Designing a nanobody against a Bacteroidota fructose-6-phosphate aldolase

The target is fructose-6-phosphate aldolase from Bacteroidota, possibly a single domain of it: MYIIKVKGKAKIPDYIQLRDDNFVLIAYFRADRPLKNLDKYGLEGKEEALQEVINQLPFGKIQALDI

The starting binder is a 126-residue nanobody: EVQLLESGGGEVQPGGSLRLSCAASGFTISNYILSWYRQAPGKQREWVSTIEIPGATFYAESVKGRFTISRDNAKNTLYLQMSSLRAEDTAVYYCAAEEIKFDSDDDEPIVGRTYWGQGTLVTVKP

In silico complex, binder last:
């Protein structure tokens, strides 16, 4: 699974993407909102760990998510 | 009716260049995440490149520095400029459009349907 922080433009806010190992989009959510519904992505109970990854993730970096 | 039609494939010598096009109809490409994928014979389809709705671009390591993804919103067309082509780039290339829907209450995004083209063959000769 990969995580990407995408910088927004004009009226488009910054987004977080989760993508599978074939880079197919799994999740797309705002970077500036609380994490919700992580059970859909197999990340139930990992909200704090995921939030820390997001906080440290540079924009535009494709990073393996191993939490 | 959503359609994606790839073109520009063909045969090329090693080190050569090609430009692929993906003409979209039935939707406005500026509202979709657009990608190129490729599938070599007997292999799984692999990701090549993505252009995001705000315009940021991403590339697989195997093509970084050689391929450039772009779009022309006025022509509703996605492009892949390929250069420094190698034999391992031989594949059928597919464009894809990933729909993002928004909940009207929270403006919360929902991952929608992915649309695929039928592919265009790129052959890099030995």
């Amino acid at each position: 699974m990969y995580i990407i922080k995408v910088k927004g433009k004009a009226k488009i806010p910054d987004y977080i993407q989760l993508r599978d190992d074939n880079f197919v989009l799994i999740a797309y959510f705002r970077a500036d909102r609380p994490l919700k519904n992580l059970d859909k992505y197999g990340l139930e109970g990992k909200e704090e760990a995921l939030q820390e990854v997001i906080n440290q993730l540079p924009f535009g970096k494709i990073q393996a998510l191993d939490i | 009716e959503v359609q994606l039609l790839e073109s520009g494939g063909g045969e090329v010598q090693p080190g050569g260049s090609l430009r692929l096009s993906c003409a979209a109809s039935g939707f406005t490409i500026s509202n979709y995440i657009l990608s190129w994928y490729r599938q070599a014979p007997g292999k799984q389809r692999e990701w090549v490149s993505t252009i995001e709705i705000p315009g940021a671009t991403f590339y697989a390591e195997s093509v970084k520095g050689r391929f450039t993804i772009s779009r022309d919103n006025a022509k509703n067309t996605l492009y892949l400029q390929m250069s420094s082509l190698r034999a391992e780039d031989t594949a059928v290339y597919y464009c894809a459009a990933e729909e993002i829907k928004f909940d009207s209450d929270d403006d919360e995004p929902i991952v929608g349907r992915t649309y695929w083209g039928q592919g265009t063959l790129v052959t890099v000769k030995p």

The site spans the target's strands and adjoining loops, mixing nonpolar residues such as I4, F23, L25 and I62 with the polar Q17 and R19 and the rings of Y15 and Y28. The binder meets it with its CDR loops and part of its framework. Numbering is sequential along each chain, not an antibody scheme. All structures and binding changes here are computed, not measured in the lab.

Q: Is the P54L variant predicted to retain less affinity than the starting design?

A: No, it is predicted to hold more, and becomes the running best. Proline at this CDR2 position rests against target I12, while leucine also reaches target G8 and K9. Wider coverage of that loop may explain the gain, although binder E52 and F58 lose contact with target V6.

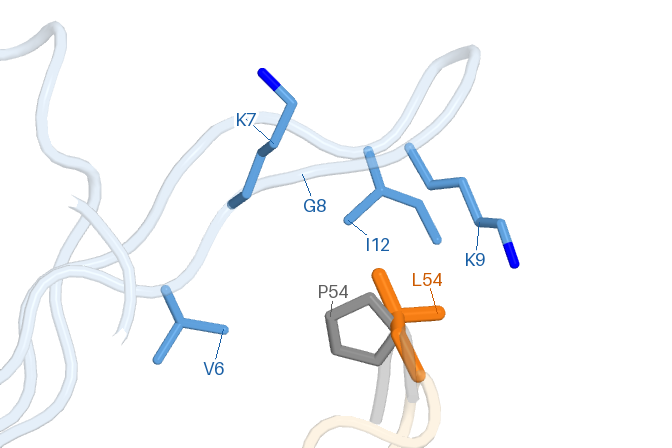
P54L beside target G8, K9 and I12, with the old side chain gray, the new one orange and target residues blue. These views use one predicted model apiece and draw its polar contacts as dashes; the discussion ignores those that don't recur across predictions.

Q: How does E52R compare with the running best in predicted affinity?

A: It falls far short and is dropped. The CDR2 glutamate hydrogen-bonds to target Q17, whereas the arginine variant cannot be placed reliably. A longer, positive side chain near target R19 is a plausible problem, but there are no trustworthy contacts to confirm it.

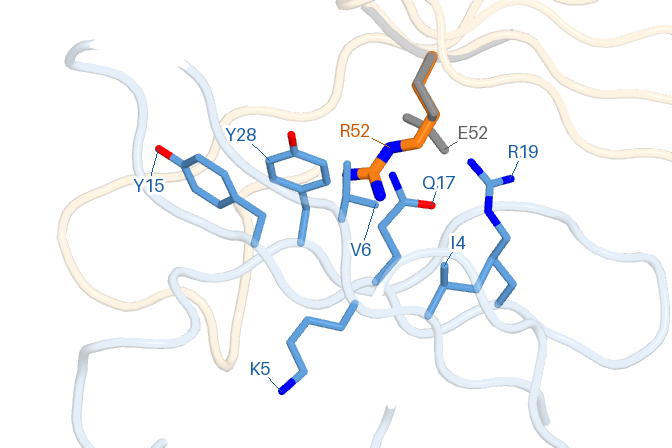
E52R laid onto the earlier design's pose, near target Q17, R19 and Y28.

Q: Does P109D strengthen the binder's modelled hold on the target?

A: No, predicted binding stays roughly where it was, so proline remains. This CDR3 position trades contact with target Y15 and Y28 for a salt bridge to target K40 and a hydrogen bond to target Y41. Binder D107 also replaces E108 as the salt-bridge partner of target R33. Gains and losses appear to cancel.

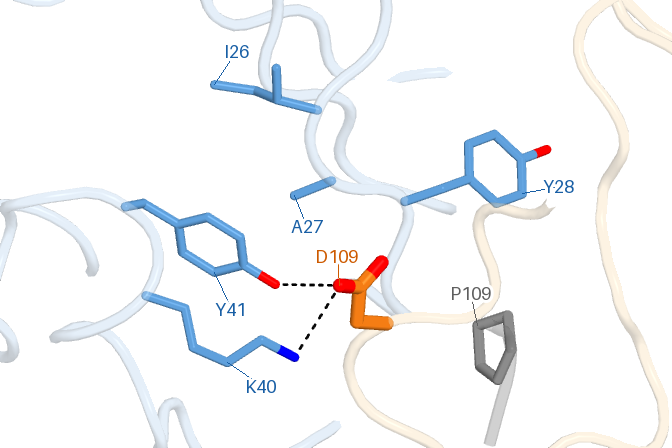
P109D with target Y28, K40 and Y41, the old binder laid onto the new pose.

Q: Does T50F weaken predicted binding?

A: No, it is predicted to strengthen it, and joins P54L in the running best. Threonine in CDR2 only grazes target R19 and F23. Phenylalanine lies against both and reaches target I4 and Q17, suggesting that it fills an underused space. Nearby, binder E52 regains target V6 and adds contact and a hydrogen bond with target Y28.

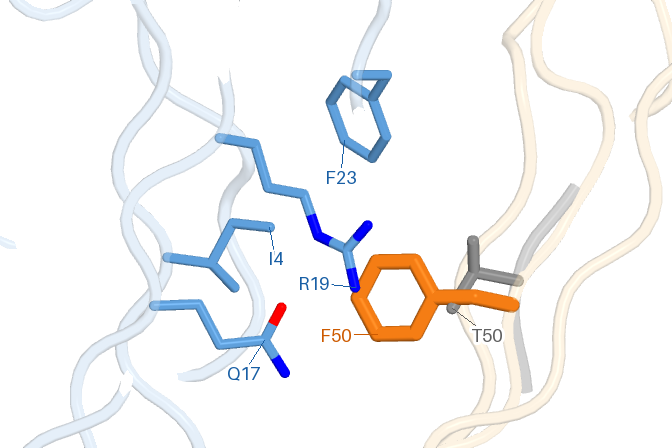
T50F among target I4, Q17, R19 and F23.

Q: Is E52Q a predicted upgrade?

A: No, a downgrade, so glutamate stays. Glutamine still touches target V6 and hydrogen-bonds to target Q17 and Y28, but no longer nestles against that tyrosine. The side chains are similar in shape, so the negative charge may matter, perhaps because target R19 is close.

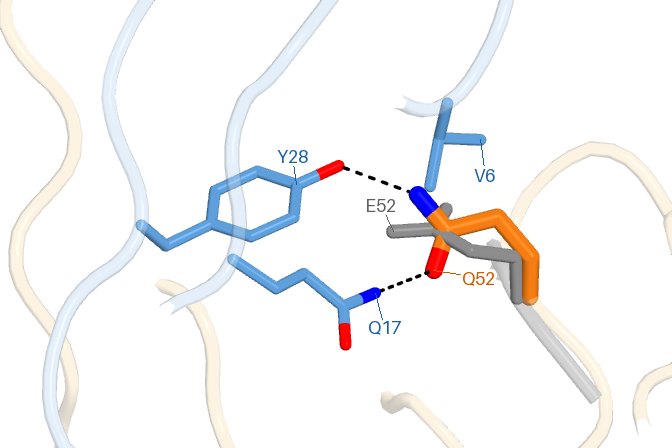
E52Q beside target V6, Q17 and Y28.

Q: Are I33V, F50T and R113P together expected to make the binder stickier?

A: No, it is predicted to be far less sticky, and none is kept. Valine in CDR1 barely reaches target Y28, which isoleucine contacts well. Threonine gives up the ring's fit at binder position 50, and binder E52 exchanges target Y28 for a salt bridge with target R19. CDR3 position 113 has no lasting contact either way. Undoing T50F probably contributes, but the effects are not separated.

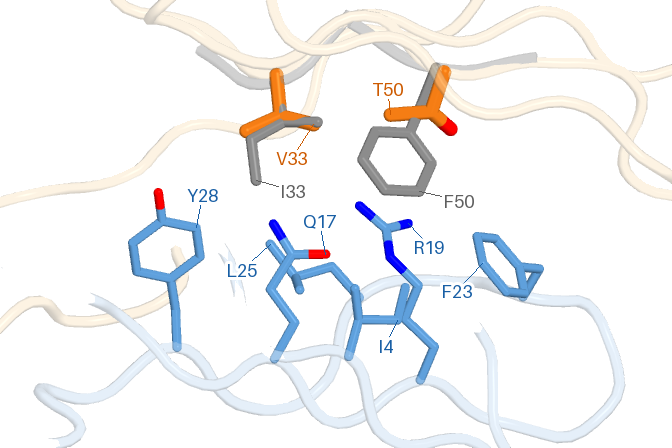
F50T and I33V with target I4, R19, F23 and Y28.

Q: Does the F102W variant retain less predicted affinity than the running best?

A: No, it retains about the same, and phenylalanine stays. Tryptophan in CDR3 settles against target Y15, which the smaller ring only brushes. That closer contact brings no evident benefit.

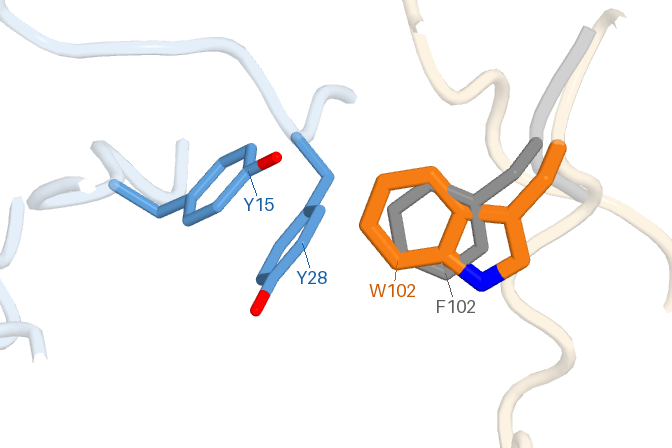
F102W near target Y15 and Y28.

Q: How does the variant with F50Q, F58W and F102I compare in computed affinity?

A: It falls short of the running best and is set aside. Glutamine hydrogen-bonds to target Q17 but loses the ring's contacts with target I4, R19 and F23. Tryptophan at CDR2 position 58 keeps target I4, G60 and I62 and adds K61, while binder I102 finds no stable partner. Losing the ring at binder position 50 is a likely cost, though this step cannot isolate it.

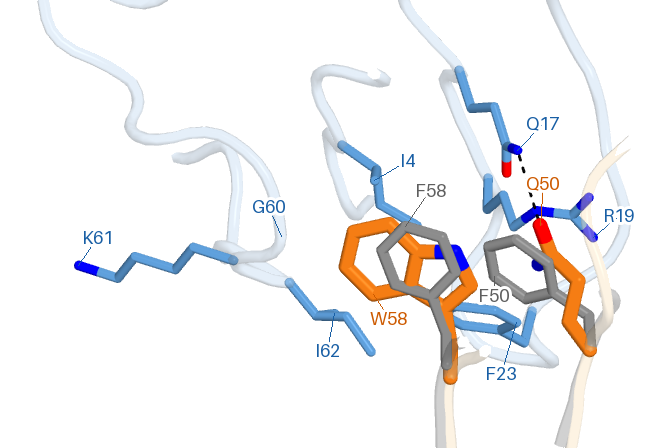
F58W and F50Q with target I4, Q17, F23, K61 and I62.

Q: Is D107W predicted to strengthen the binder's hold?

A: No, modelled binding stays about level, and aspartate remains. The CDR3 aspartate skims target R30 and R33. Tryptophan instead lies against target I12 and P13, its backbone hydrogen-bonding to target Y15, while binder D106 gains bonds to target R30 and R33. The contacts do not explain why no gain follows.

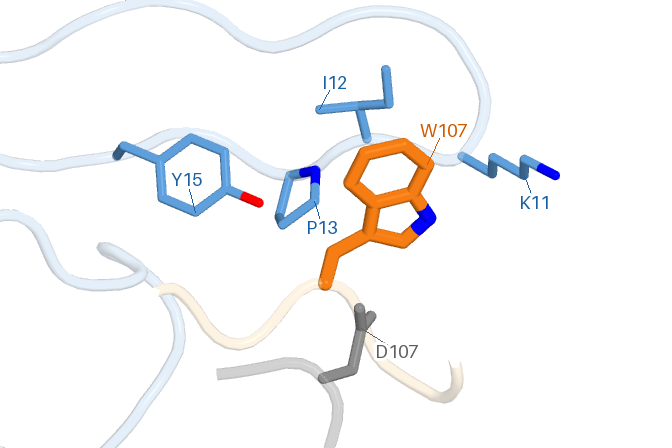
D107W with target I12, P13 and Y15, the old binder laid onto the new pose.

Q: Does F50Y weaken modelled binding?

A: Yes, it does, and phenylalanine stays. Tyrosine keeps target Q17, R19 and F23 and adds a hydrogen bond to that glutamine, but loses target I4. Binder E52 also sits less closely against target Y28. The hydroxyl may shift the ring away from its best nonpolar fit.

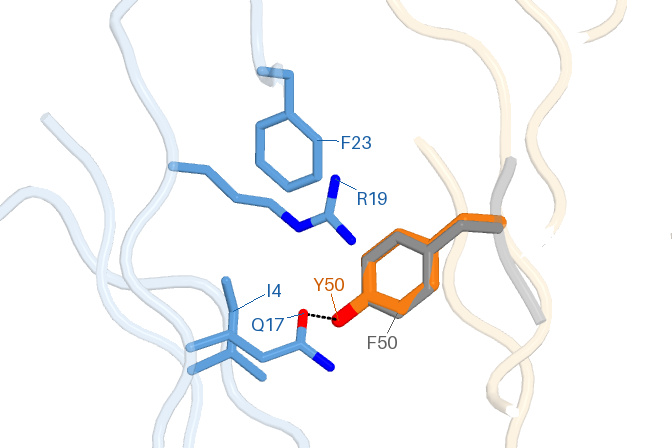
F50Y among target I4, Q17, R19 and F23.

Q: Is the combination of F50W, E98Y and D107E a predicted upgrade?

A: No, a downgrade, and it is discarded. Tryptophan reaches target I62 but loses target Q17 and F23, and binder E52 lets go of target Y28. Tyrosine at CDR3 position 98 touches target V24 and L25, forfeiting glutamate's salt bridge to target R19 and hydrogen bond to the target L25 backbone. Binder E107 hardly meets the target. Either bulky replacement could account for the decline.

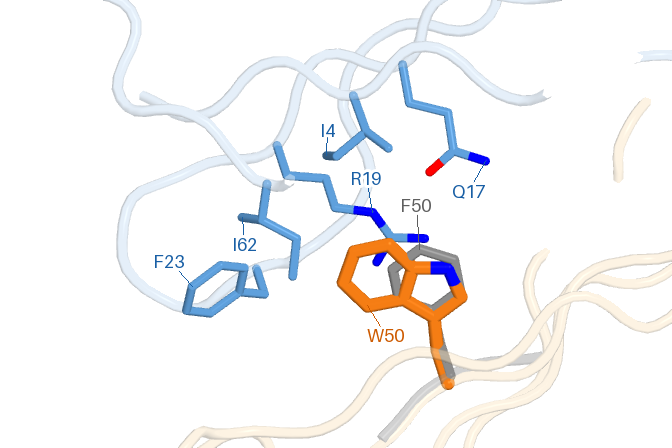
F50W with target I4, Q17, R19, F23 and I62.

Q: Do F50T, E52D and P109A make the modelled binder stickier?

A: No, it is predicted to be less sticky, so the running best stands. Threonine again gives up the ring's contacts, and aspartate seems too short for glutamate's hydrogen bonds to target Q17 and Y28. Alanine loses target Y15 but forms a backbone-to-backbone hydrogen bond with target Y28. The CDR2 losses could mask whatever alanine does.

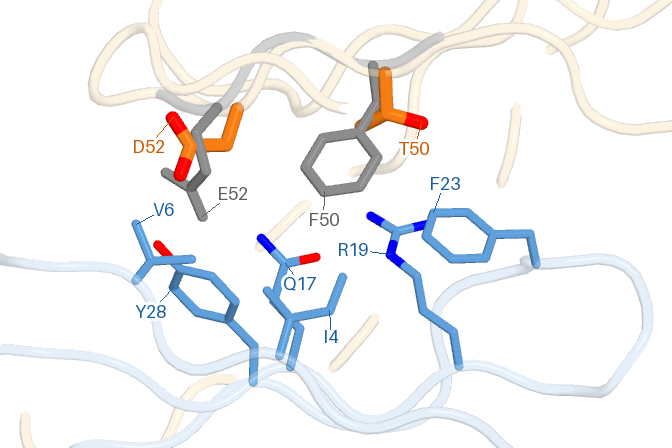
F50T and E52D near target V6, Q17, R19, F23 and Y28.

Q: Is the variant with E98L, E108Y and P109A expected to retain less affinity than the running best?

A: Yes, it is predicted to retain less, and is dropped. Leucine still touches target L25 but cannot bond to its backbone or pair with target R19. Tyrosine at CDR3 position 108 gives up a salt bridge with target R33, gaining target F29 and a hydrogen bond to the target K36 backbone. Alanine again bonds to target Y28 through the backbone. The lost charge pairs may be responsible, though neither is tested alone.

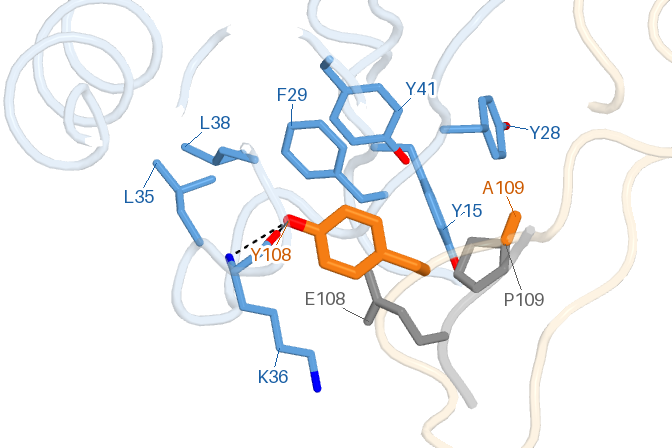
E108Y and P109A with target Y15, Y28, F29 and K36.

Q: How does the variant with S30R, D107Y and P109A compare in predicted affinity?

A: It outperforms the running best by a large margin, and all three substitutions are carried forward. Where aspartate makes only glancing contact, tyrosine lies along target K11 and P13, its backbone hydrogen-bonding to target Y15. Alanine preserves proline's contacts with target Y15 and Y28. Binder D106 gains a backbone hydrogen bond to target R30 and a salt bridge to target R33, while binder position 30, in CDR1, has no consistent contact before or after.

Removing proline may help CDR3 settle around the tyrosine. Still, D107W makes similar contacts without a gain, and P109A also appears in losing variants, so the credit belongs to the combination.

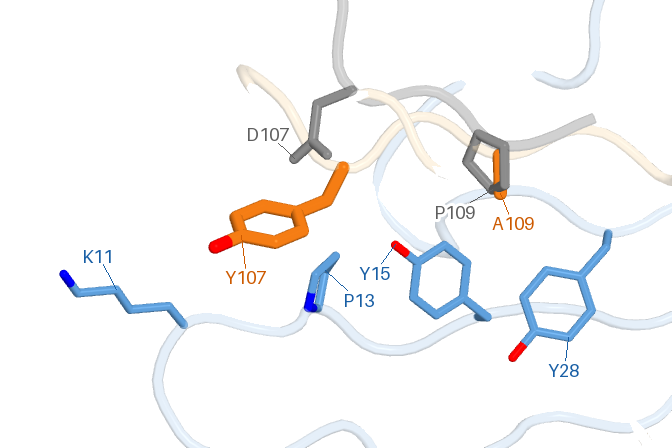
D107Y and P109A with target K11, P13, Y15 and Y28, the old binder laid onto the new pose.

Q: Does D106W strengthen the binder's predicted hold?

A: No, modelled binding gets weaker, and aspartate stays. Tryptophan leaves target R30 and R33 for contact with target I12 and a backbone hydrogen bond to target Y15. Its binder neighbour Y107 loses target K11, P13 and Y15. The substitution appears both to remove a charge pair and to displace the tyrosine.

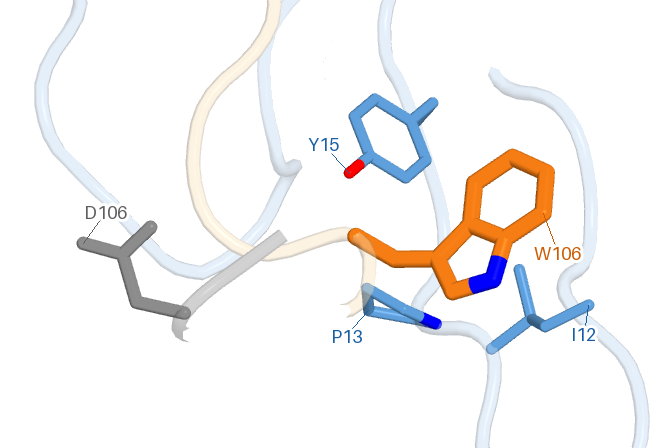
D106W with target I12, P13 and Y15, the old binder laid onto the new pose.

Q: Is L54G predicted to weaken binding?

A: Yes, it is, so leucine remains. Glycine makes a backbone hydrogen bond to target K9 but has no side chain to cover target G8 and I12. Together with the P54L step, this suggests that nonpolar reach matters here.

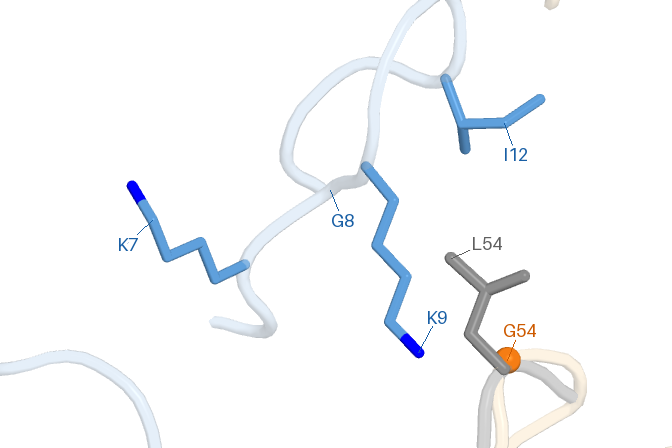
L54G beside target G8, K9 and I12.

Q: Is Y59L a predicted upgrade?

A: No, more of a sidegrade, and it is not kept. The CDR2 tyrosine only brushes target I62, and leucine makes no persistent contact, so there is probably little to gain or lose.

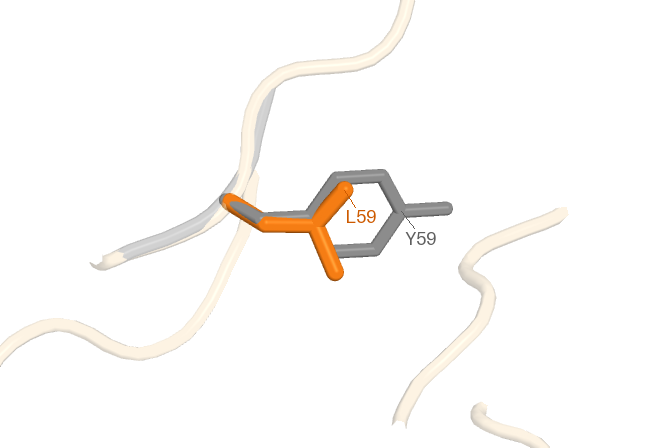
Y59L, with no target residue close enough to be drawn.

Q: Is E52L expected to make the binder stickier?

A: No, it is predicted to be less sticky, and glutamate stays. Leucine keeps target V6 but cannot hydrogen-bond to target Q17 or Y28, and binder F50 also loses target Q17. Nonpolar contact alone seems a poor match for these polar partners.

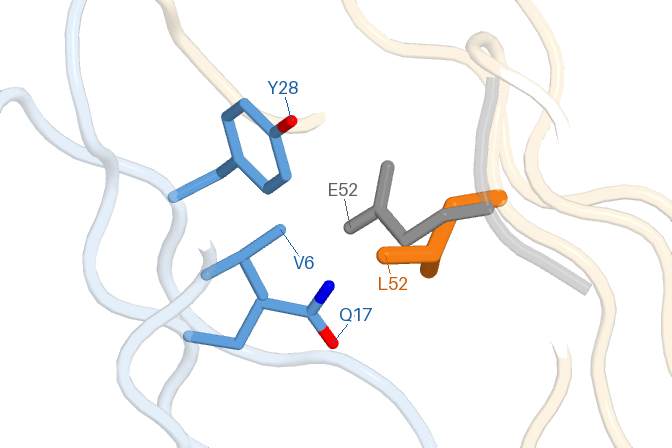
E52L beside target V6, Q17 and Y28.

The overall best design carries S30R, T50F, P54L, D107Y and P109A, and is predicted to bind far better than the start, with a confidently modelled interface: EVQLLESGGGEVQPGGSLRLSCAASGFTIRNYILSWYRQAPGKQREWVSFIEILGATFYAESVKGRFTISRDNAKNTLYLQMSSLRAEDTAVYYCAAEEIKFDSDDYEAIVGRTYWGQGTLVTVKP

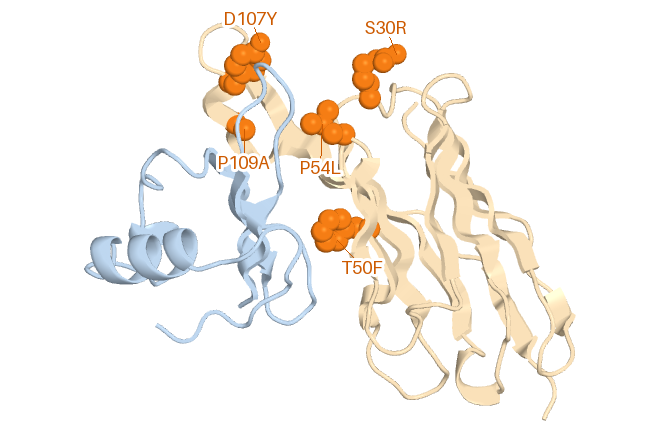
The final complex, with the target pale blue, the binder pale orange and side chains that differ from the start as orange spheres.

For this target, the predictions favor a closely fitted CDR2. Binder position 50 does best with phenylalanine against target I4, Q17, R19 and F23, position 52 with glutamate bonding to target Q17 and Y28, and position 54 with leucine over target G8 and I12. Binder I33, Y37, W47 and F58 supply surrounding contacts, though none is tested alone.

In CDR3, the predictions favor aspartate at 106, paired with target R33, and tyrosine at 107 with alanine at 109, a pairing seen only alongside S30R. They also lean toward keeping binder E98 and E108 opposite target R19 and R33, on evidence from combined substitutions.

They disfavor reversing or removing the charge at binder position 52, shrinking the ring at 50 or adding a hydroxyl to it, stripping the side chain from 54, and putting tryptophan at 106. Extra contact alone, as with tryptophan at binder position 102 or 107, brings no predicted gain.